The target is bleomycin resistance protein from Bacteroidota.

Target sequence: MISQIIPKLPFIDKQKTIDYYTNLGFEFVSDYGNYLIAVYNHSELHFFEFKDLMPTKSDFMLYLKISNNIDKFFDQIKAKNIEIHPNGTLETKPWHMKEFSLLDPNGTLLTFGEKV

Starting minibinder sequence: SNRDAMIAWGKKAIEILSNPNLTRPQVNLMISQLKNFVEAMPPSDKELVSLAIEALEKAKKLAPDSAEVDRLLKKARSS

Predicted starting complex, target first:
């Protein structure tokens, strides 16, 4: 019986990654030097050091489902001056999801979606 | 109509993927959305299938090592 699935994402610069995800609403609860643990409500996100990663060639990605008003979340993201992915601004897609995307400092693609 | 939205999205995807300077994360966003497009399109709709194939061929040029693009091309071409 699986009780939790925990994504592991890369970081190149520790402080930039901490600042980015803290600004996004995560709380960093552990720092082991080359490994970080962040939480958001009941979810965990882990980060491993990847100094040689080129952000423009990164294949890391995560889909985050929004259950309580993606429009409000998007407005909060924009109010914090977090850059929206240029081809991923908030839009209702013909597959019945309202989505937007971000790139973190490591080139990780974060897509947020709410069923509409 | 939803079909009109799919046509508009397909044409926009082709335009975006025509930029040879897209980064890997930018291409990956488009590939992820193309997956959803191919899954949502009626396989009998030749216009939508044609848009999907054209966009996927451009994505293949930008990400020639993508197994996902290969899989989606195979699916769309066999429709």
């Amino acid at each position: 019986m699986i009780s939790q699935i925990i994504p592991k994402l890369p970081f190149i610069d520790k402080q930039k990654t901490i600042d980015y995800y803290t600004n996004l609403g995560f709380e960093f609860v552990s720092d082991y030097g080359n490994y970080l643990i962040a939480v958001y409500n009941h979810s965990e996100l882990h980060f491993f050091e990847f100094k040689d990663l080129m952000p423009t060639k990164s294949d890391f990605m995560l889909y985050l489902k929004i259950s309580n008003n993606i429009d409000k979340f998007f407005d909060q993201i924009k109010a914090k001056n977090i850059e929206i992915h240029p081809n991923g601004t908030l839009e209702t897609k013909p597959w019945h999801m309202k989505e937007f995307s971000l790139l973190d400092p490591n080139g990780t693609l974060l897509t947020f979606g709410e069923k509409v | 109509s939803n079909r009109d939205a799919m046509i508009a999205w397909g044409k926009k995807a082709i335009e975006i993927l025509s930029n040879p300077n897209l980064t890997r994360p930018q291409v990956n966003l488009m590939i992820s959305q193309l997956k959803n497009f191919v899954e949502a399109m009626p396989p009998s709709d030749k216009e939508l299938v044609s848009l999907a194939i054209e966009a996927l061929e451009k994505a293949k040029k930008l990400a020639p090592d993508s197994a996902e693009v290969d899989r989606l091309l195979k699916k769309a071409r066999s429709s």

All the structures and binding outcomes here come from computation, and none has been measured.

Design 1. With the starting binder as the baseline, what does Arg24Ala in its second helix do?

Result: The mutation is predicted to be harmful. Arg24 forms a salt bridge with the target's Asp59 and rests against Lys57. Alanine keeps the Lys57 contact and a backbone-to-backbone hydrogen bond with target Thr56, but loses Asp59. The long, positive side chain probably matters because it reaches that acid.

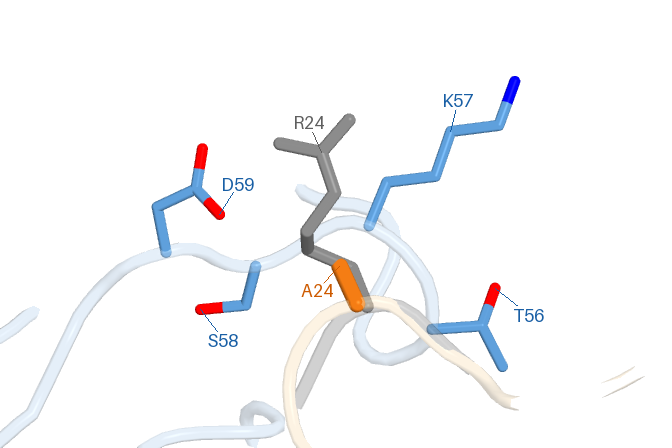
Arg24Ala beside target Thr56, Lys57, Ser58 and Asp59, with the old side chain gray, the new one orange and target residues blue. The close-ups each come from a single predicted structure, whose polar contacts are dashed; a bond that most other predictions lack is treated as absent in the text.

Design 2. How does the binder fare with Phe37Glu, farther along helix 2?

Result: It is predicted to bind worse. Phe37 only grazes the target's Trp95, and glutamate grazes both Pro94 and Trp95. Contacts this faint explain little, though a charge may be a poor substitute for an aromatic ring beside two largely nonpolar residues.

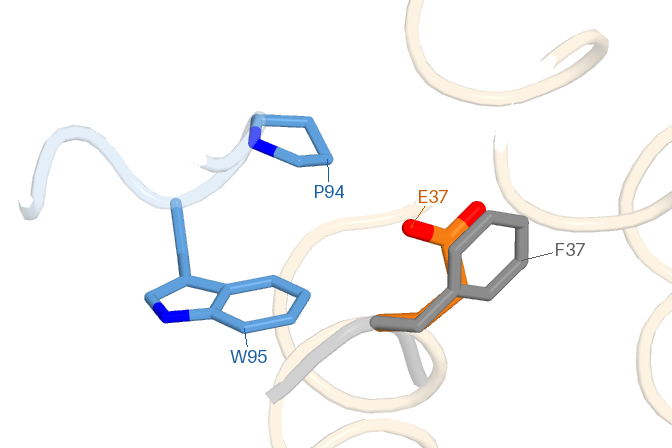
Phe37Glu with target Pro94 and Trp95.

Design 3. What happens when Asn36Ser shortens a side chain in helix 2?

Result: The change is predicted to be harmless, with no clear gain, so Asn36 stays. Asparagine and serine both lie against the target's Trp95, which suggests that either small polar residue can fill this spot.

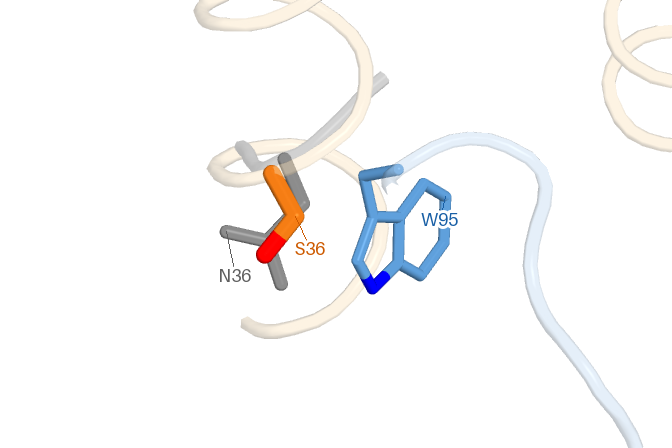
Asn36Ser with target Trp95.

Design 4. What is the effect of Ala5Leu + Thr23Glu, in helix 1 and the loop that follows it?

Result: The pair is predicted to be helpful and becomes the baseline. Leu5 skims the target's Pro94 as alanine did, and Glu23 sits against Thr56 as threonine did. The differences appear elsewhere: binder Asn2 gains a hydrogen bond to the Pro94 backbone and Leu29 meets target Asn87, while Pro25 loses target Gly107. This design alone cannot show which mutation is responsible.

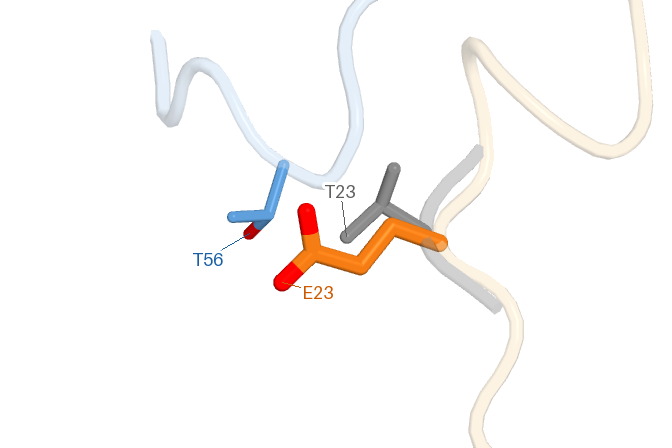
Thr23Glu with target Thr56.

Design 5. Does it matter if Leu5Ile swaps one isomer for another in helix 1?

Result: Yes, the swap is predicted to be harmful. Isoleucine makes fuller contact with the target's Pro94 than leucine does, so lost contact is not the explanation. It branches close to the backbone, which may suit this helical position less well.

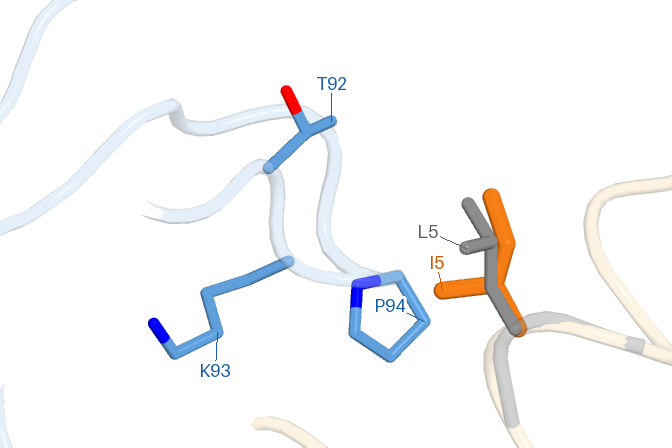
Leu5Ile with target Thr92, Lys93 and Pro94.

Design 6. How does Glu23Leu + Asn28Glu, in the loop and helix 2, compare with the baseline?

Result: This binder is predicted to bind far worse. Asn28 donates a hydrogen bond to the target's Asp59 and touches Met61, whereas Glu28 gives up both and brings a negative charge close to Asp59. Leu23 keeps only a faint contact with target Thr56. Binder Arg24 also packs less against Asp59, and Asn2 loses its hydrogen bond to target Pro94. Repulsion between the acids is a plausible cause, but the two mutations are not separated.

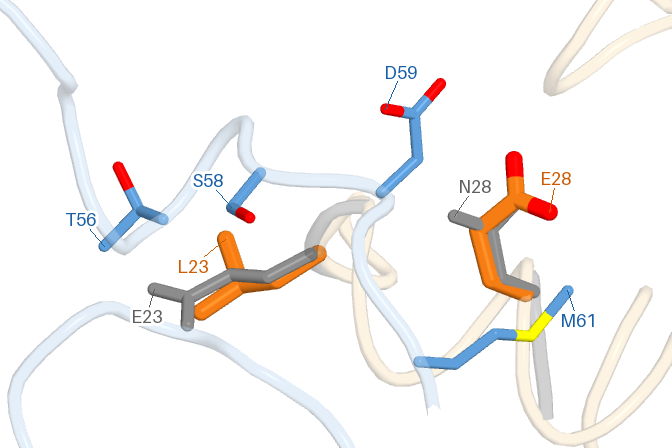
Glu23Leu + Asn28Glu with target Thr56, Ser58, Asp59 and Met61.

Design 7. What follows from Arg24Phe + Asn36Gly, both in helix 2?

Result: Together they are predicted to be very harmful. No reliable bound structure emerges, so the new contacts are unknown. Phenylalanine cannot make arginine's salt bridge with target Asp59, and glycine removes the side chain lying on target Trp95 and may loosen the helix. Either or both could be responsible.

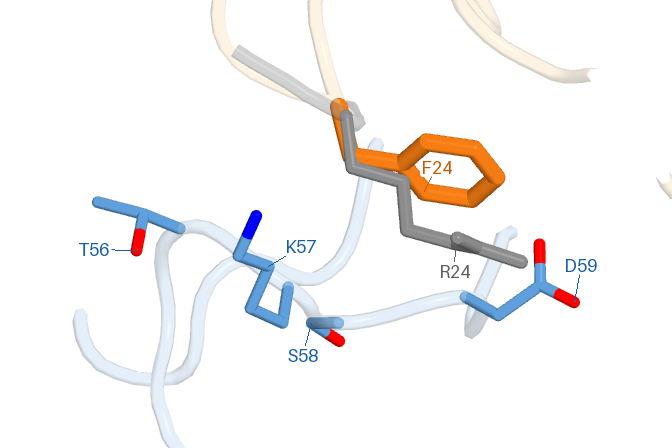
Arg24Phe with target Thr56, Lys57, Ser58 and Asp59.

Design 8. What if Leu5Ala restores the original residue in helix 1?

Result: The reversal is predicted to be harmless, and the baseline keeps Leu5. Both residues just brush the target's Pro94, and binder Asn2 loses its hydrogen bond to that proline's backbone at no evident cost. Since this design differs from the start only by Thr23Glu, that mutation probably supplies most of the gain in design 4.

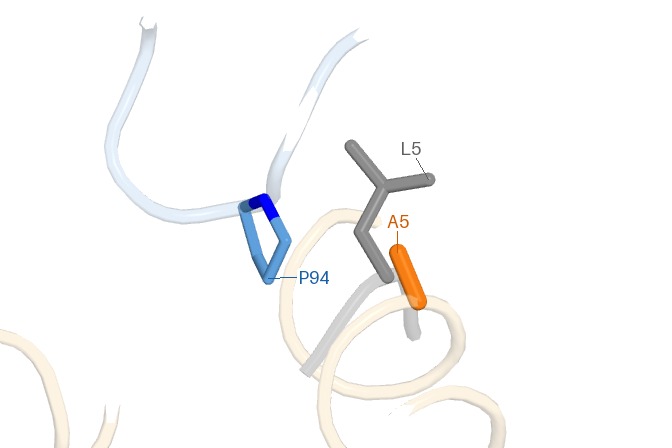
Leu5Ala with target Pro94.

Design 9. How does the binder respond to Leu29Tyr in helix 2?

Result: It is predicted to bind worse. Leu29 nestles against the target's His85, Asn87 and Leu109. Tyrosine loses His85, adds Gly88 and Ser101, and hydrogen-bonds to Lys93 and the Asn87 backbone. Binder Gln33 also gains hydrogen bonds to target Lys93 and Glu99. These additions do not account for the decline. Perhaps the ring fits less comfortably than leucine, or the new bonds fail to repay the cost of taking polar groups out of water.

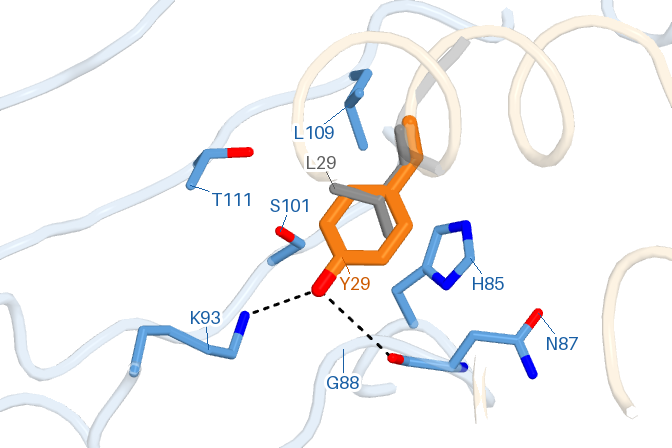
Leu29Tyr with target His85, Asn87, Gly88, Lys93, Ser101, Leu109 and Thr111.

Design 10. What does Pro25Glu do near the start of helix 2?

Result: The model predicts it to be very harmful. Pro25 fits against the target's Thr56 and Leu103, and glutamate retains only Leu103. Three other binder residues lose contact with the target: Asn2 with Pro94, Ile16 with Asn87 and Glu23 with Thr56. Proline's rigid, nonpolar ring probably both suits the leucine and helps position the binder, which a flexible acid would do poorly.

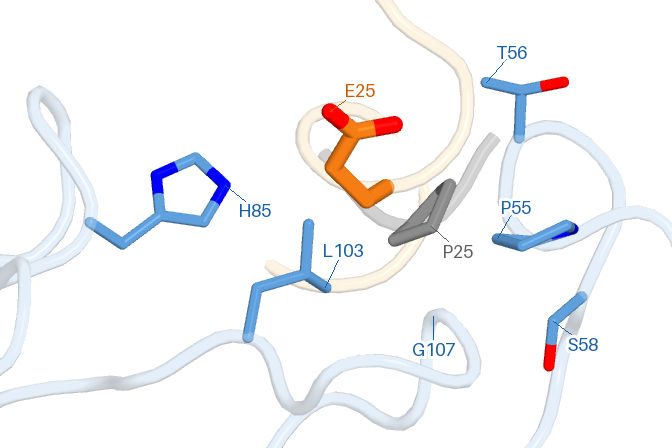
Pro25Glu with target Pro55, Thr56, Ser58, His85, Leu103 and Gly107.

Design 11. What is the outcome of Asn28Tyr + Gln33Leu, which replaces two amides in helix 2?

Result: The double mutant is predicted to bind far worse, and it cannot be placed on the target with confidence. In the baseline, Asn28 hydrogen-bonds to target Asp59 and Gln33 leans on target Trp95. Tyrosine may be too bulky for asparagine's place, but the leucine could also contribute.

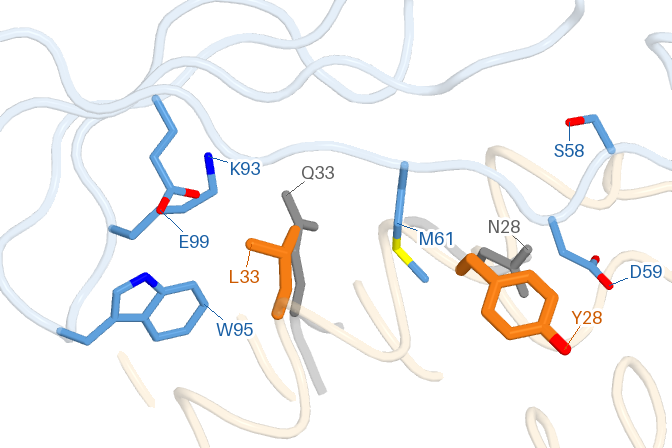
Asn28Tyr + Gln33Leu with target Ser58, Asp59, Met61, Lys93, Trp95 and Glu99.

Design 12. How does an aromatic ring fare in the binder's loop, with Glu23Phe?

Result: It is predicted to be very harmful. Phenylalanine keeps glutamate's contact with target Thr56 and adds Leu103, while binder Leu29 loses target Asn87. That hardly explains so large a drop. Position 23 directly precedes helix 2, where an acid can stabilize the helix's positively polarized start, so the loss may lie in the binder's own structure.

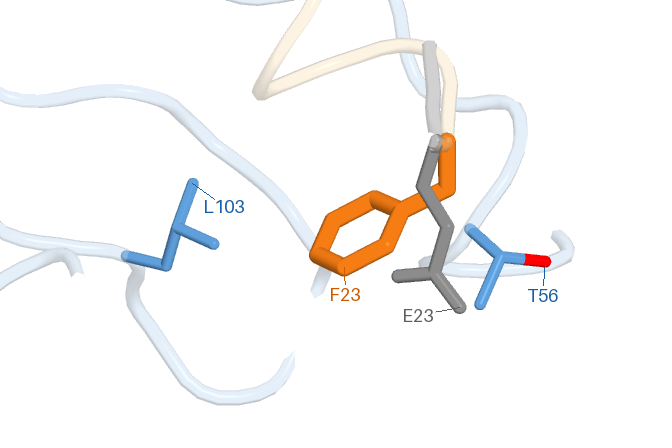
Glu23Phe with target Thr56 and Leu103.

Design 13. What about a hydrophobic residue in helix 2, with Asn36Ile?

Result: The binder is predicted to bind far worse. Isoleucine still touches the target's Trp95, but the other end of the interface shifts. Binder Glu23 leaves target Thr56, and Arg24 loses its backbone hydrogen bond to Thr56 and its packing against Asp59, gaining a hydrogen bond to the Lys57 backbone. Given that serine is tolerated, the branched, nonpolar bulk may be nudging the helix out of position.

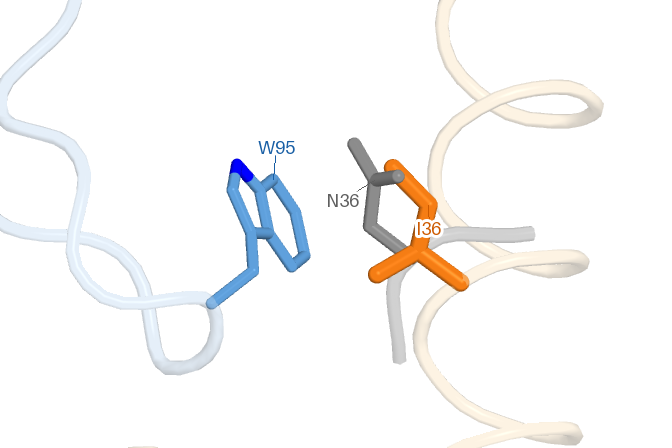
Asn36Ile with target Trp95.

Design 14. What does Trp9Phe + Glu23Lys do, in helix 1 and the loop?

Result: The combination is predicted to be harmful. Phe9 lies on the target's Trp95 as tryptophan does, and Lys23 still meets Thr56, so the contacts offer no clear reason. The smaller ring may cover Trp95 less well, or the reversed charge may be unfavorable at the start of helix 2.

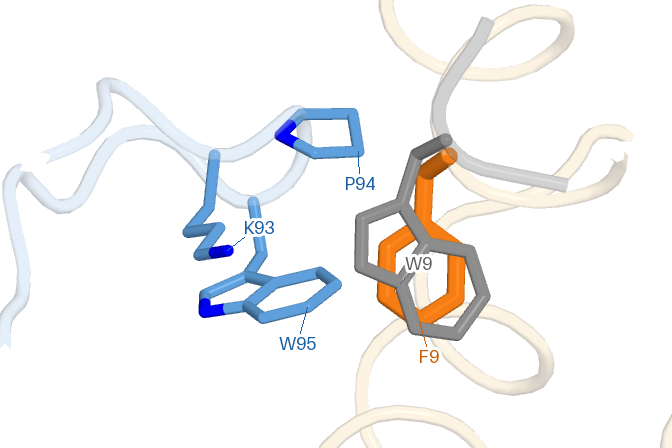
Trp9Phe with target Lys93, Pro94 and Trp95.

Design 15. And Met6Leu + Glu23Lys, again in helix 1 and the loop?

Result: This pair is predicted to bind worse than the baseline. Leu6 preserves methionine's contact with target Pro94, while Lys23 only grazes Thr56. Glu23Lys is shared with design 14, which makes it a suspect, although it is never tested alone.

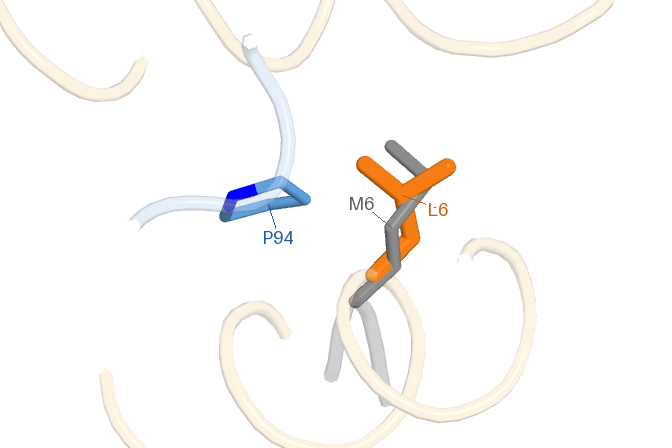
Met6Leu with target Pro94.

Design 16. What comes of Ile16Val + Leu22Phe, shrinking a helix 1 residue and enlarging a loop residue?

Result: The two are predicted to be harmless together, and neither is adopted. The shorter Val16 mostly withdraws from the target's Asn87, while Phe22 settles against it more fully than leucine does. One change may offset the other, or neither may matter much.

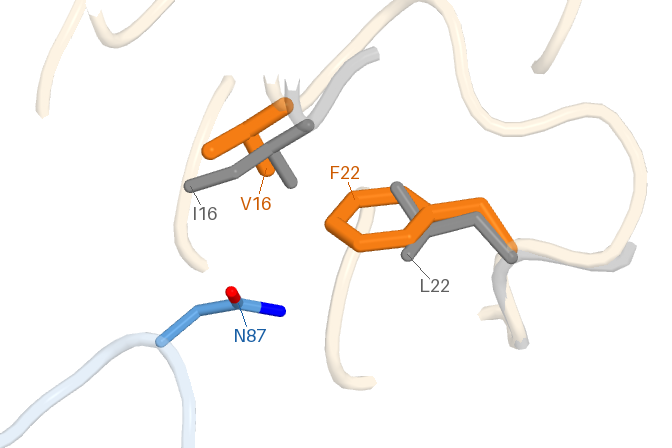
Ile16Val + Leu22Phe with target Asn87.

Design 17. Does a longer, flexible side chain in helix 1, Leu5Met, make a difference?

Result: It is predicted to be harmless but no better, so Leu5 remains. Methionine stretches across the target's Thr92, Lys93 and Pro94, where leucine only skims Pro94. With alanine, leucine and methionine all comparable, extra contact here seems to be worth little.

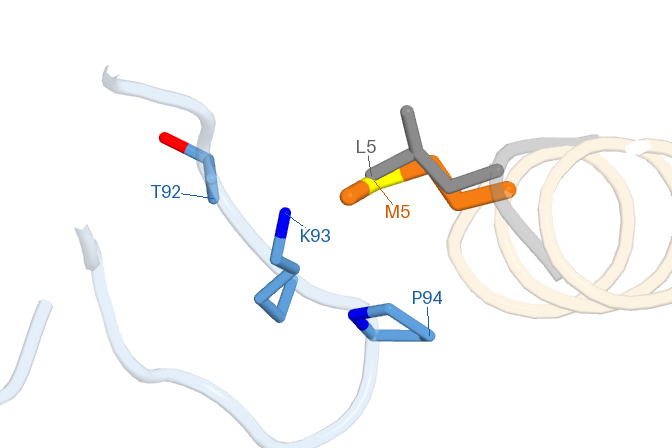
Leu5Met with target Thr92, Lys93 and Pro94.

Design 18. What happens when Gln26Asp puts a short acid in the first turn of helix 2?

Result: The mutation is predicted to be helpful and joins the baseline. Gln26 simply rests on the target's His85. Aspartate packs against both His85 and Asn87 and hydrogen-bonds to each, although binder Leu29 loses its Asn87 contact. A carboxylate is a good acceptor for histidine and asparagine, and the short side chain has little freedom to lose on binding, which probably explains the gain.

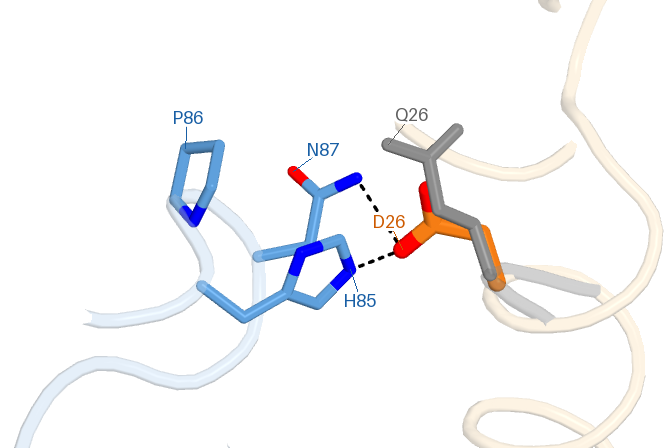
Gln26Asp with target His85, Pro86 and Asn87.

Design 19. What is the effect of removing a helix 1 side chain with Met6Gly?

Result: The binder is predicted to bind better, and this becomes the baseline. Glycine keeps only a trace of methionine's contact with the target's Pro94. However, binder Leu5 now packs against Pro94, and Phe37 against both Pro94 and Trp95. Glycine usually destabilizes helices, but here the space it frees may let its neighbors close in on the target.

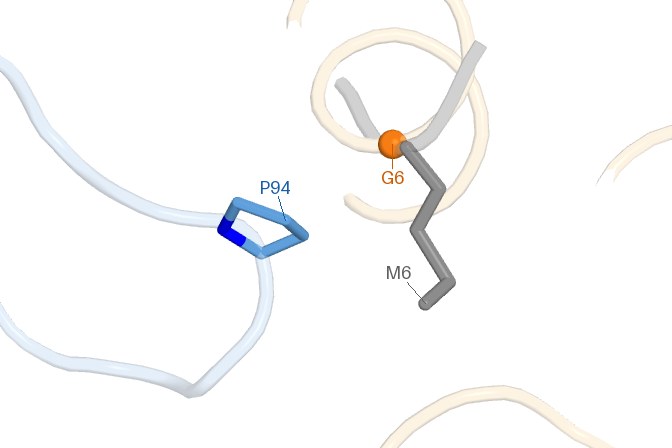
Met6Gly with target Pro94.

The best binder overall is design 19, which carries Ala5Leu + Met6Gly + Thr23Glu + Gln26Asp. It is predicted to bind far better than the start, and its interface is modelled with confidence.

Final sequence: SNRDLGIAWGKKAIEILSNPNLERPDVNLMISQLKNFVEAMPPSDKELVSLAIEALEKAKKLAPDSAEVDRLLKKARSS

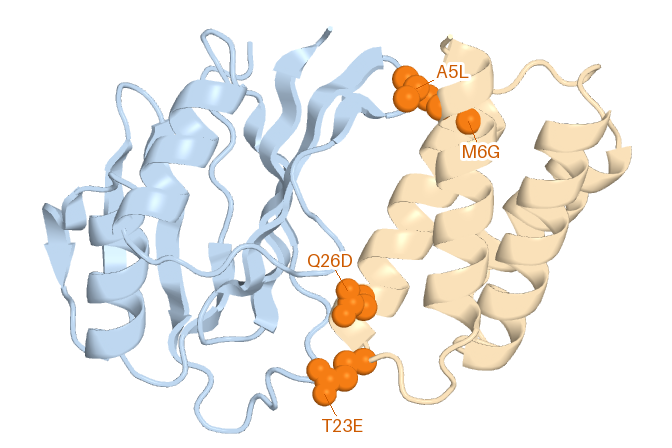
The whole final complex, with the target pale blue, the binder pale orange and side chains that differ from the start as orange spheres.

The predictions favor a binder that meets three parts of this target. At the target loop from Thr56 to Asp59, they favor a positive Arg24 and a small hydrogen-bond donor, Asn28, both engaging Asp59. Rigid Pro25 fits against target Thr56 and Leu103, and glutamate is the best residue tried at binder position 23. At target His85 and Asn87, they favor a short hydrogen-bond acceptor, Asp26, with aliphatic Leu29 nearby on target Leu109. Around target Pro94 and Trp95, they favor the aromatic Trp9 and Phe37, glycine at binder position 6 and a small polar residue at 36, while position 5 accepts alanine, leucine or methionine. The final model also pairs binder Lys12 with target Glu91, a salt bridge that no design tests.

The predictions argue against shortening Arg24, putting glutamate at binder position 25 or 37, and using phenylalanine at 23, tyrosine at 29 or isoleucine at 5 or 36. Lysine at 23 and glutamate or tyrosine at 28 also look unfavorable, though that evidence comes only from paired mutations. Added contacts alone are a poor guide here, since several side chains that touch more of the target are predicted to bind no better, or worse.